Editing a nanobody against an XRE-family transcriptional regulator

The target is a transcriptional regulator with an XRE-family HTH domain, from Actinomycetes.

Target sequence: MADAPSPALSPEETGVDGLSQFGARVREFRKARGLTQHQLAETAGIDRKTINRIENTRYSPTLTNVFAIADALEIPANKLL

Starting nanobody, numbered sequentially rather than by an antibody scheme: QVQLQESGGGLVQPGGSLRLSCAASGSTSSINYMGWYRQVPGKERELVATISRRGHANFADSARGRFTISRGNAKNTVYLQMNNLKPEDTAVYYCWSVSYSDIDDHTWGQGTQVTVSS

Computed backbone of the complex, before any changes:
Amino acid sequence: MADAPSPALSPEETGVDGLSQFGARVREFRKARGLTQHQLAETAGIDRKTINRIENTRYSPTLTNVFAIADALEIPANKLL
Amino acid sequence: QVQLQESGGGLVQPGGSLRLSCAASGSTSSINYMGWYRQVPGKERELVATISRRGHANFADSARGRFTISRGNAKNTVYLQMNNLKPEDTAVYYCWSVSYSDIDDHTWGQGTQVTVSS
Repeated sequence: MADAPSPALSPEETGVDGLSQFGARVREFRKARGLTQHQLAETAGIDRKTINRIENTRYSPTLTNVFAIADALEIPANKLL
Repeated sequence: QVQLQESGGGLVQPGGSLRLSCAASGSTSSINYMGWYRQVPGKERELVATISRRGHANFADSARGRFTISRGNAKNTVYLQMNNLKPEDTAVYYCWSVSYSDIDDHTWGQGTQVTVSS
């Protein structure tokens, strides 16, 4: 199953990689717009601790979170995924 | 290919007001956020205020309550109304914009000097 040079990833590792990429994109798009995490949270209607956890891969965002964040950034949601 | 042109800077006494304007031209349909940064010599640029295409405004703590930001009907012009100005507001003010489709697609104006001095 595993093949060099790309060993197979477990479902947990694949899920963590996807969450990490999402969090990084949220952070990069937020910073590019000059927003603090607090300001993004206020605009998205999401608790500020939740935004911090999403960006740092400590929380798996709901679909509602994904769309609310994209709407607050005023970008298509697919730019985050 | 967005170009930004600022106006409205100048010399003002403490407690006074100024209104900065910034007009965007070129590929303006892609502009998402616009706003203002400022820079004091020897320091990095710092955010003052931003405004989204839909008109959502955000402010640095130093500007909150004293400054307002608005965007013209065509979304291509941004205004910064600065009230109750203080000597620490002295800086070069840069208009700034970013594209909604690309993280790295942002543009800076040439800057306009604001000087607050008695």

All structures and effects described here are computed, and none was measured in an experiment.

Problem 1. With the starting nanobody as the baseline, what does Tyr100→Trp in CDR3 do?

Solution. The edit is predicted to be tolerated, with no clear gain. Tyrosine only grazes target Phe29, Arg33, Glu74, Ile75 and Pro76, whereas the larger tryptophan ring packs against Pro76 and Lys79. The closer contact brings no evident advantage, and the baseline keeps tyrosine.

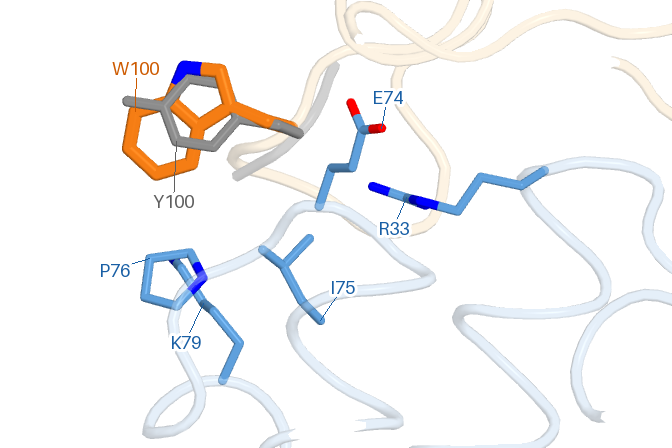
Tyr100→Trp near target Arg33, Pro76 and Lys79, with the old side chain gray, the new one orange and target residues blue. Throughout, dashed lines are the polar contacts of just the one model drawn; the description keeps to bonds found in a majority of the models.

Problem 2. How does the design respond to Asn58→Ala + Tyr100→Phe, in CDR2 and CDR3?

Solution. The modelled interface deteriorates sharply, and the variant has no reliable placement. Alanine shortens a side chain that rested on target Leu35 and Gln39, while phenylalanine removes the hydroxyl from a loosely engaged ring. Lost packing at 58 is a plausible cause, but the edits are not separated. Neither is kept.

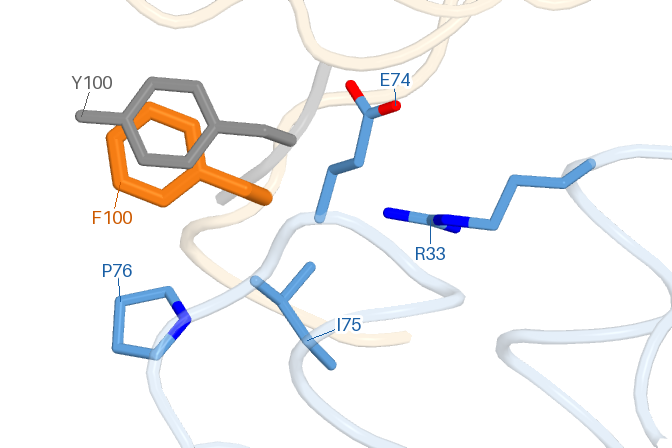
Tyr100→Phe beside target Arg33, Glu74, Ile75 and Pro76.

Problem 3. What follows from Arg54→Gly + Asn58→Tyr, both in CDR2?

Solution. The pair is predicted to be severely damaging. Binder Arg54 forms a salt bridge with target Asp71, packs on Glu74 and hydrogen-bonds to it through its own backbone. Glycine gives up the charge and packing, and tyrosine may crowd target Leu35 and Gln39. With no dependable pose, either explanation remains an inference. The baseline stands.

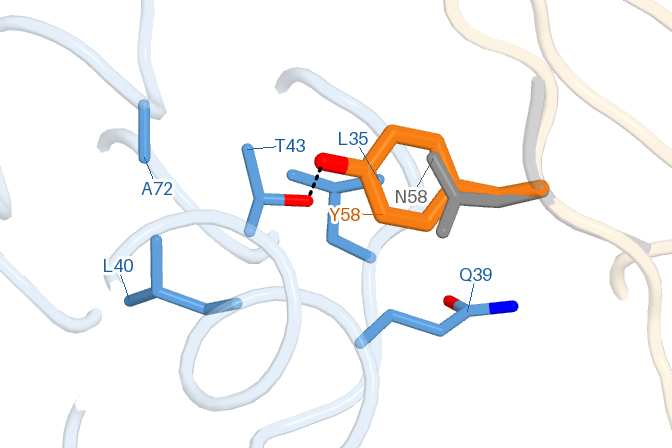
Asn58→Tyr among target Leu35, Gln39, Leu40, Thr43 and Ala72.

Problem 4. What is the effect of Arg53→Val in CDR2?

Solution. The predicted effect is negative, and the binding pose becomes uncertain. Binder Arg53 hydrogen-bonds to target Glu74 through its backbone, which valine also has, so the contacts do not explain the result. Losing a positive charge near the glutamate, or altering the loop's shape, might matter. Arginine stays.

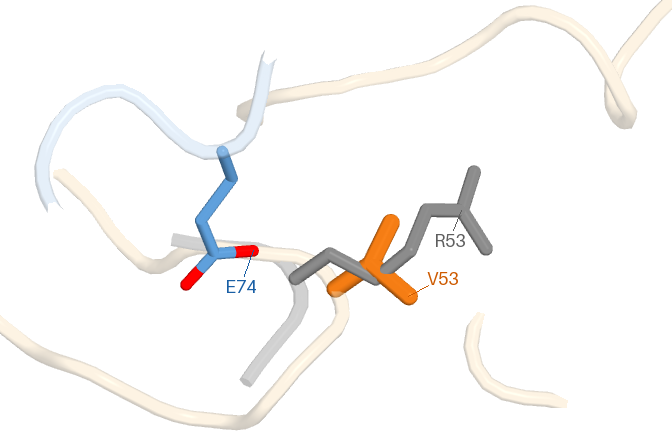
Arg53→Val next to target Glu74.

Problem 5. How does CDR1 take Asn32→Tyr + Tyr33→Trp?

Solution. These edits are predicted to weaken binding greatly. Binder Asn32 hydrogen-bonds to target Arg33 and the backbone of Glu74. Binder Tyr33 packs on target Arg33 and Leu35 and hydrogen-bonds to the backbone of Ala72. Enlarging both may overfill a snug site, though the model finds no convincing arrangement to confirm this. Both are dropped.

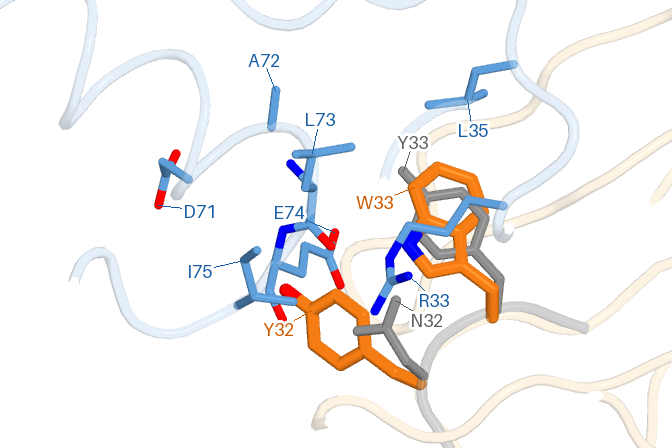
Asn32→Tyr + Tyr33→Trp, overlaid on the baseline pose near target Arg33, Leu35, Ala72 and Glu74.

Problem 6. What happens with Tyr33→Glu in CDR1 + Thr50→Ile in CDR2?

Solution. The predicted effect is strongly negative, leaving the complex poorly defined. Glutamate replaces the ring lying on target Arg33 and Leu35 with a charge that would suit leucine poorly. Isoleucine adds bulk where threonine only brushed target Arg33, Gly34 and Leu35. Either could be responsible, and the baseline is unchanged.

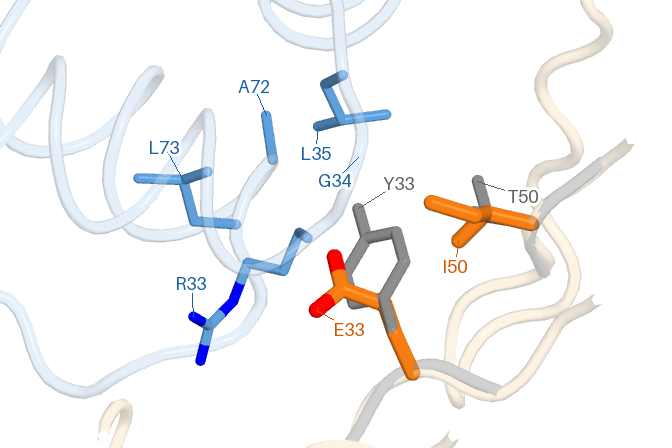
Tyr33→Glu + Thr50→Ile, overlaid on the baseline pose by target Arg33, Gly34, Leu35 and Ala72.

Problem 7. What does Arg54→Leu in CDR2 do?

Solution. The modelled interface deteriorates, and the nanobody cannot be placed with confidence. Leucine offers a nonpolar surface for packing but cannot replace the salt bridge to target Asp71. Like the glycine variant, it suggests that positive charge matters beside acidic Asp71 and Glu74. Arginine is retained.

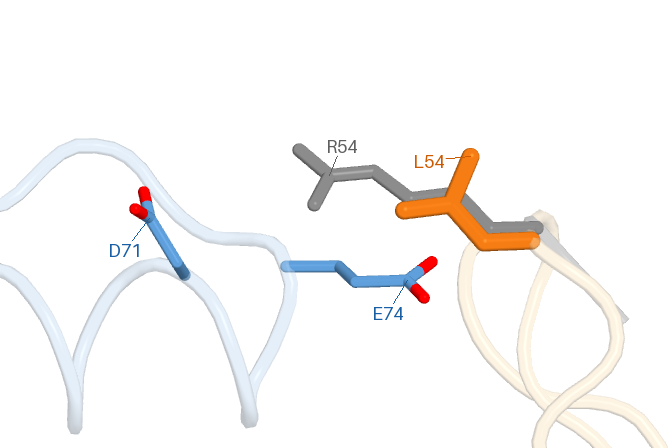
Arg54→Leu facing target Asp71 and Glu74.

Problem 8. How does the design fare with Val98→Ile + Ser101→Thr in CDR3?

Solution. The pair is predicted to be advantageous. Valine packed on target Arg33, and the longer isoleucine reaches Ala32 as well. Threonine preserves the backbone hydrogen bond that serine made to target Lys79. Elsewhere, binder Asn32 gains a hydrogen bond to the backbone of target Leu73, and the backbone of binder Ile103 gains one to target Arg33. The loops appear to seat more closely, although neither edit can be credited alone. Both enter the baseline.

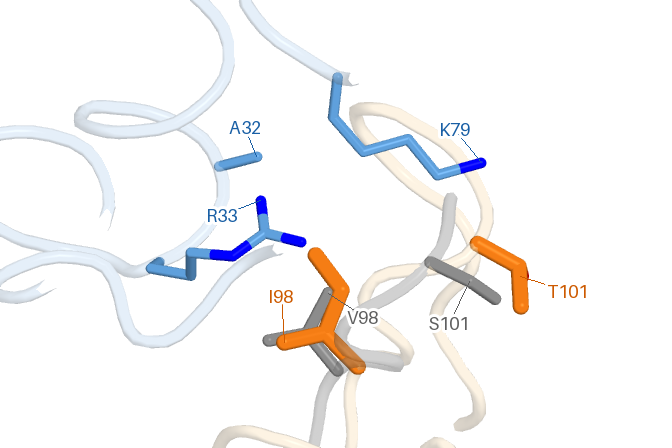
Val98→Ile + Ser101→Thr with target Ala32, Arg33 and Lys79.

Problem 9. What comes of Trp96→Phe in CDR3?

Solution. This edit is predicted to be highly damaging, and no trustworthy pose emerges. In the starting design, tryptophan lies against Ala32 and Arg33 at the end of a target helix. Phenylalanine is aromatic too, but its smaller ring probably cannot cover that surface or support the loop in the same way. Tryptophan remains.

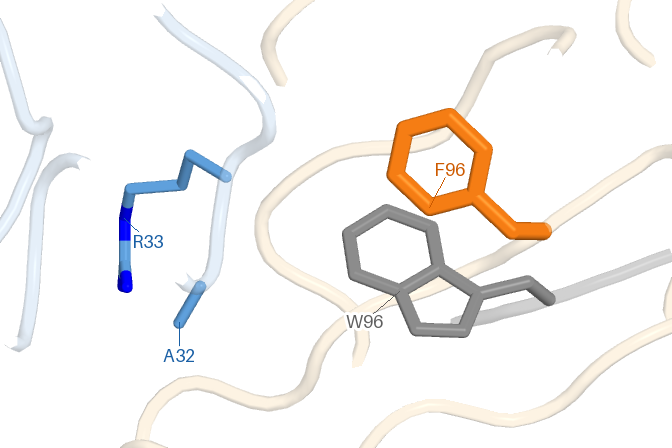
Trp96→Phe against target Ala32 and Arg33.

Problem 10. What is the result of Tyr100→Leu in CDR3?

Solution. The edit is predicted to weaken binding. In the current baseline, tyrosine packs on target Ile75 and Pro76, and leucine does likewise. The differences lie elsewhere: binder Ile98 and Ser99 lose their packing and backbone hydrogen bond, respectively, with target Arg33, and binder Asn32 loses its bond to Leu73. Binder His106 gains packing on target Ala32, apparently too little to compensate. A ring at 100 may help position the loop, and the edit is discarded.

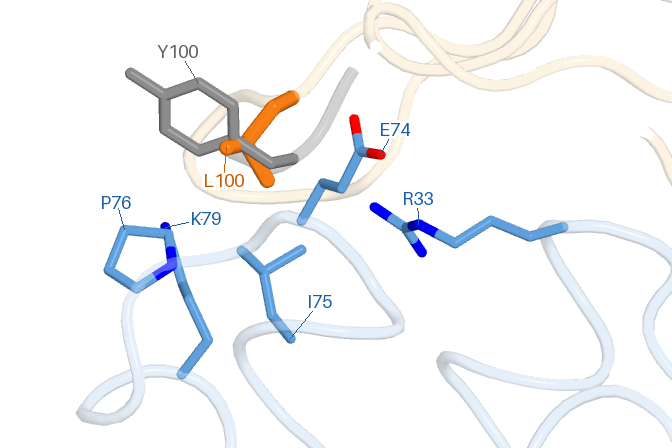
Tyr100→Leu near target Arg33, Ile75, Pro76 and Lys79.

Problem 11. How does Ile103→Tyr in CDR3 affect the design?

Solution. The modelled interface deteriorates. Isoleucine packs on target Glu28 and Phe29, with its backbone bonded to Arg33, but tyrosine makes no lasting contact. Hydrogen bonds from binder Asn32, Ser99 and Thr101 to target Leu73, Arg33 and Lys79, respectively, also disappear. A new salt bridge from binder Arg54 to Glu74, and packing of binder Tyr100 on Lys79 and Asp104 on Phe29, do not offset this. The ring seems to fit poorly, so isoleucine stays.

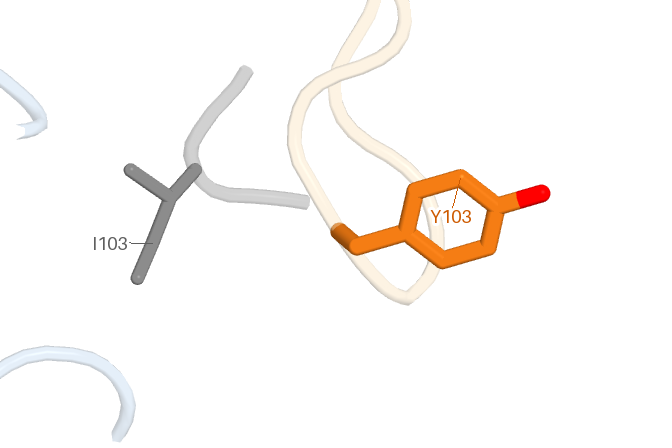
Ile103→Tyr, with the old binder overlaid on the new pose and no target residue near enough to draw.

Problem 12. And what of Ile103→His at the same CDR3 position?

Solution. Histidine is predicted to be damaging too, and likewise fails to stay against the target. The Asn32 and Ser99 bonds are lost again, as is the packing of framework Leu47 on target Gly34. Binder Asn32 gains packing and Arg54 a salt bridge with target Glu74, while Tyr100 meets Phe29. Together, these steps suggest that the site prefers a branched aliphatic side chain to a ring with polar atoms. The baseline stands.

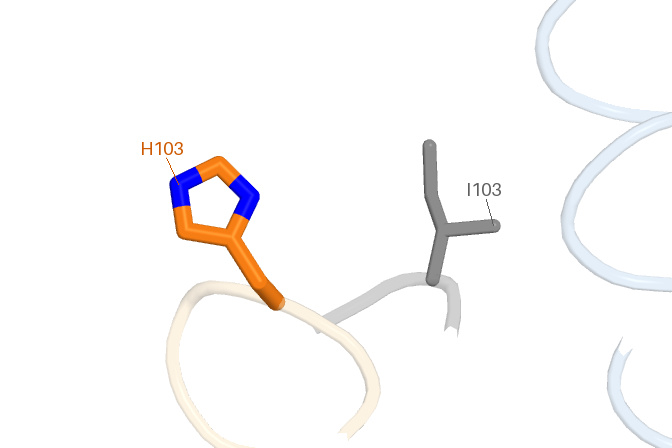
Ile103→His, with the old binder overlaid on the new pose and no target residue within drawing range.

Problem 13. What does Tyr33→Phe in CDR1 do?

Solution. The modelled interface improves. Phenylalanine keeps the packing on target Arg33 and Leu35 while giving up the hydrogen bond to the backbone of Ala72. The ring therefore appears to be the useful part. The hydroxyl's bond may not have repaid the cost of taking it out of water. Phe33 joins the baseline.

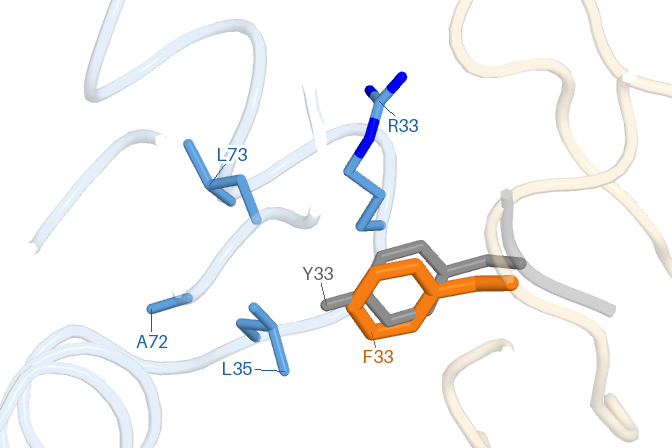
Tyr33→Phe among target Arg33, Leu35, Ala72 and Leu73.

Problem 14. What follows from Asp104→Glu in CDR3?

Solution. The predicted effect is negative. Aspartate now rests on target Ala32, whereas glutamate finds no stable contact, and the backbone of neighbouring Ile103 loses its hydrogen bond to target Arg33. Since the charge is unchanged, extra length and flexibility are the likely causes. Aspartate is kept.

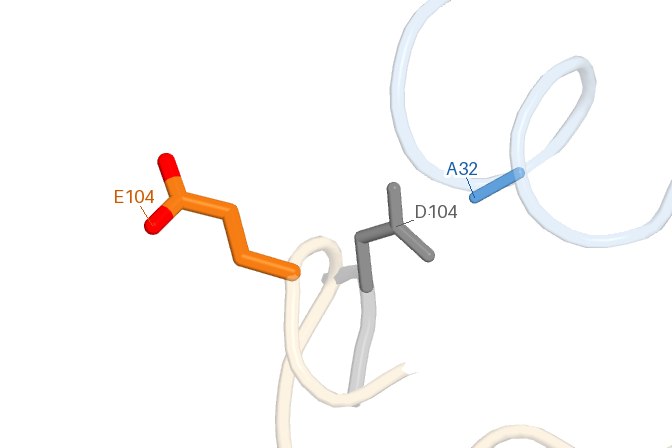
Asp104→Glu beside target Ala32.

Problem 15. How does the design respond to His56→Thr in CDR2 + Tyr100→Trp in CDR3?

Solution. Together they are predicted to strengthen binding. Threonine, like histidine, only skims target Thr43 and Glu74. Tryptophan turns the tyrosine's glancing contacts in this baseline into packing on target Pro76 and Lys79, whose nonpolar carbons suit a broad ring. Yet tryptophan alone made no clear difference in step 1, so the gain could depend on Thr56 or on the edits adopted since. Both are carried forward.

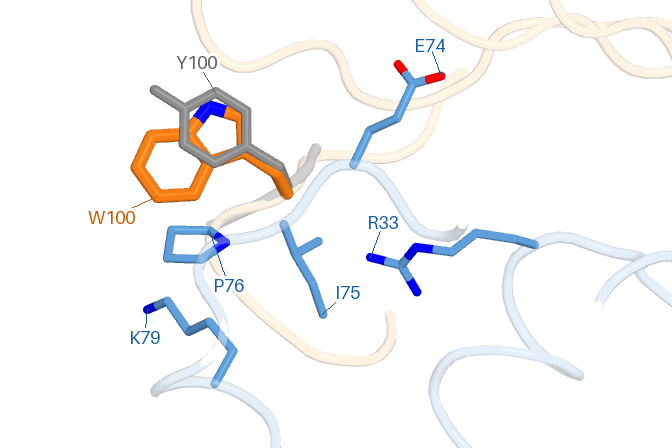
Tyr100→Trp with target Arg33, Glu74, Ile75, Pro76 and Lys79.

Problem 16. What happens with Thr50→Lys in CDR2 + Thr101→Ser in CDR3?

Solution. The modelled interface deteriorates badly, with no settled pose. Binder Thr50 lies at the fringe of target Arg33 and Leu35, where a long, positive lysine could crowd the site or repel the arginine. Serine at 101 made the backbone bond to target Lys79 in the starting design, so lysine is the likelier cause, though it is not tested alone. Neither edit is adopted.

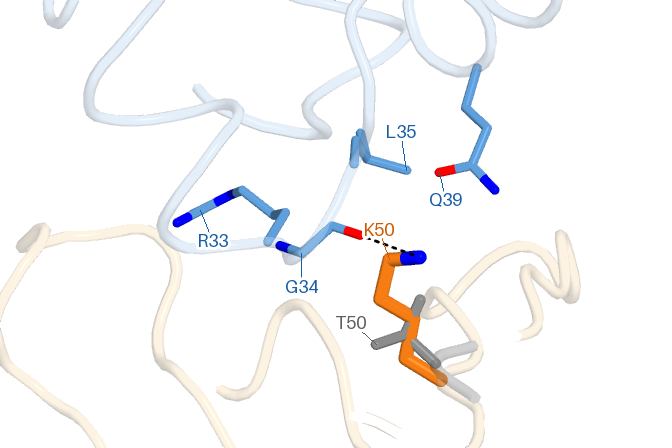
Thr50→Lys near target Arg33, Gly34, Leu35 and Gln39.

Problem 17. What is the effect of Ile98→Glu + Trp100→Ile in CDR3?

Solution. The combination is predicted to weaken binding substantially, and the model cannot dock it reliably. Glutamate puts a charge where isoleucine packed on target Ala32 and Arg33, and the change at 100 removes the ring covering Pro76 and Lys79. Lost nonpolar packing at either site could account for this. The baseline holds.

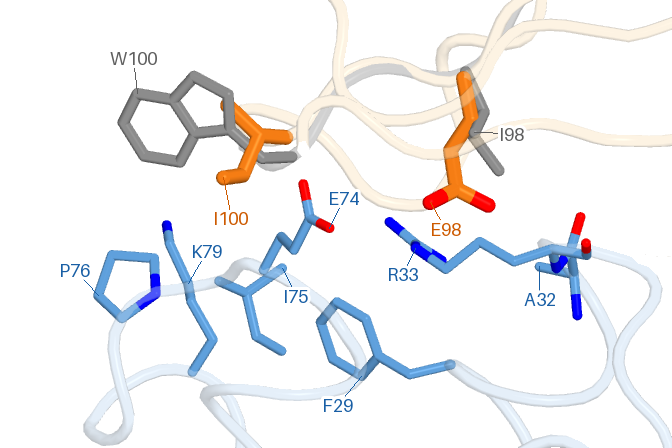
Ile98→Glu + Trp100→Ile, overlaid on the baseline pose near target Ala32, Arg33, Pro76 and Lys79.

Problem 18. How do Asn32→Gln in CDR1 + Asp104→Leu in CDR3 fare?

Solution. They are predicted to be very damaging, leaving the pose unresolved. Binder Asn32 links target Arg33 with the backbone of Leu73 and Glu74, and the longer glutamine may overshoot these partners. Leucine replaces the short, charged aspartate on target Ala32 with more nonpolar bulk. Their separate effects are unknown, and both are discarded.

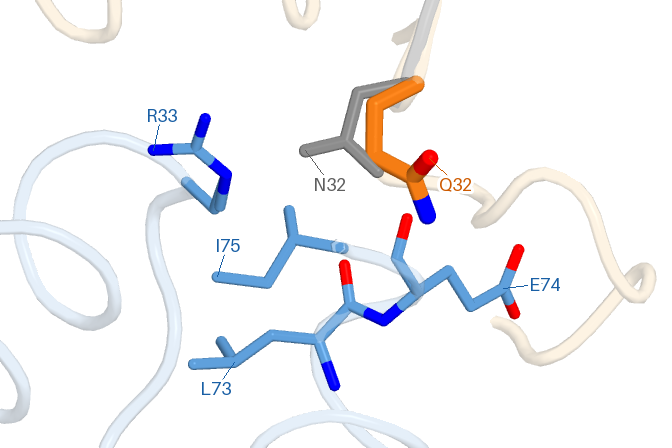
Asn32→Gln, overlaid on the baseline pose by target Arg33, Leu73, Glu74 and Ile75.

The best design overall is the baseline from step 15, carrying Tyr33→Phe + His56→Thr + Val98→Ile + Tyr100→Trp + Ser101→Thr. Its interface is modelled with confidence and is predicted to be far better than the starting one.

Final sequence: QVQLQESGGGLVQPGGSLRLSCAASGSTSSINFMGWYRQVPGKERELVATISRRGTANFADSARGRFTISRGNAKNTVYLQMNNLKPEDTAVYYCWSISWTDIDDHTWGQGTQVTVSS

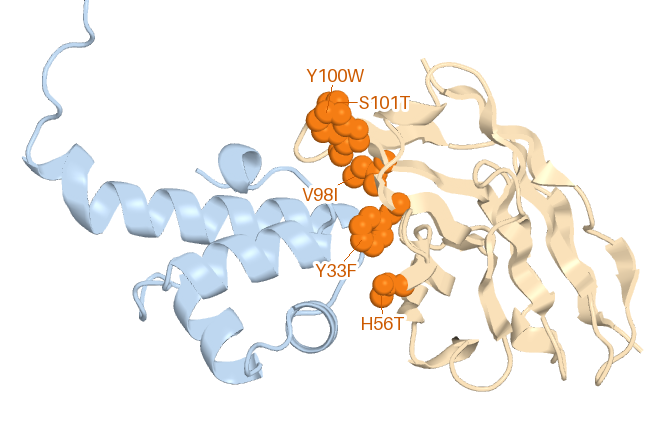
The whole final complex, with the target pale blue, the binder pale orange and side chains that differ from the start as orange spheres.

For this target, the predictions favor a binder that surrounds target Arg33 and its neighbours Ala32 and Leu35 with nonpolar side chains: phenylalanine at binder position 33, tryptophan at 96 and isoleucine at 98. The backbone of binder Ser99, Asp102 and Ile103 also hydrogen-bonds to that arginine, so preserving the shape of CDR3 appears important. The predictions favor isoleucine at 103 against target Glu28 and Phe29, a short aspartate at 104, and a large aromatic ring at 100 near target Pro76.

Around target Asp71 to Glu74, the models favor polar partners, with arginines at binder 53 and 54 and hydrogen bonds from Asn32 and Ser52. Binder Asn32, Thr50 and Asn58 seem best left alone, although they were changed only in pairs. The predictions argue against shrinking Trp96, replacing either arginine with an aliphatic residue, putting leucine at 100 or a polar ring at 103, and lengthening Asp104. Less certainly, they also disfavor new charges at binder 33, 50 or 98.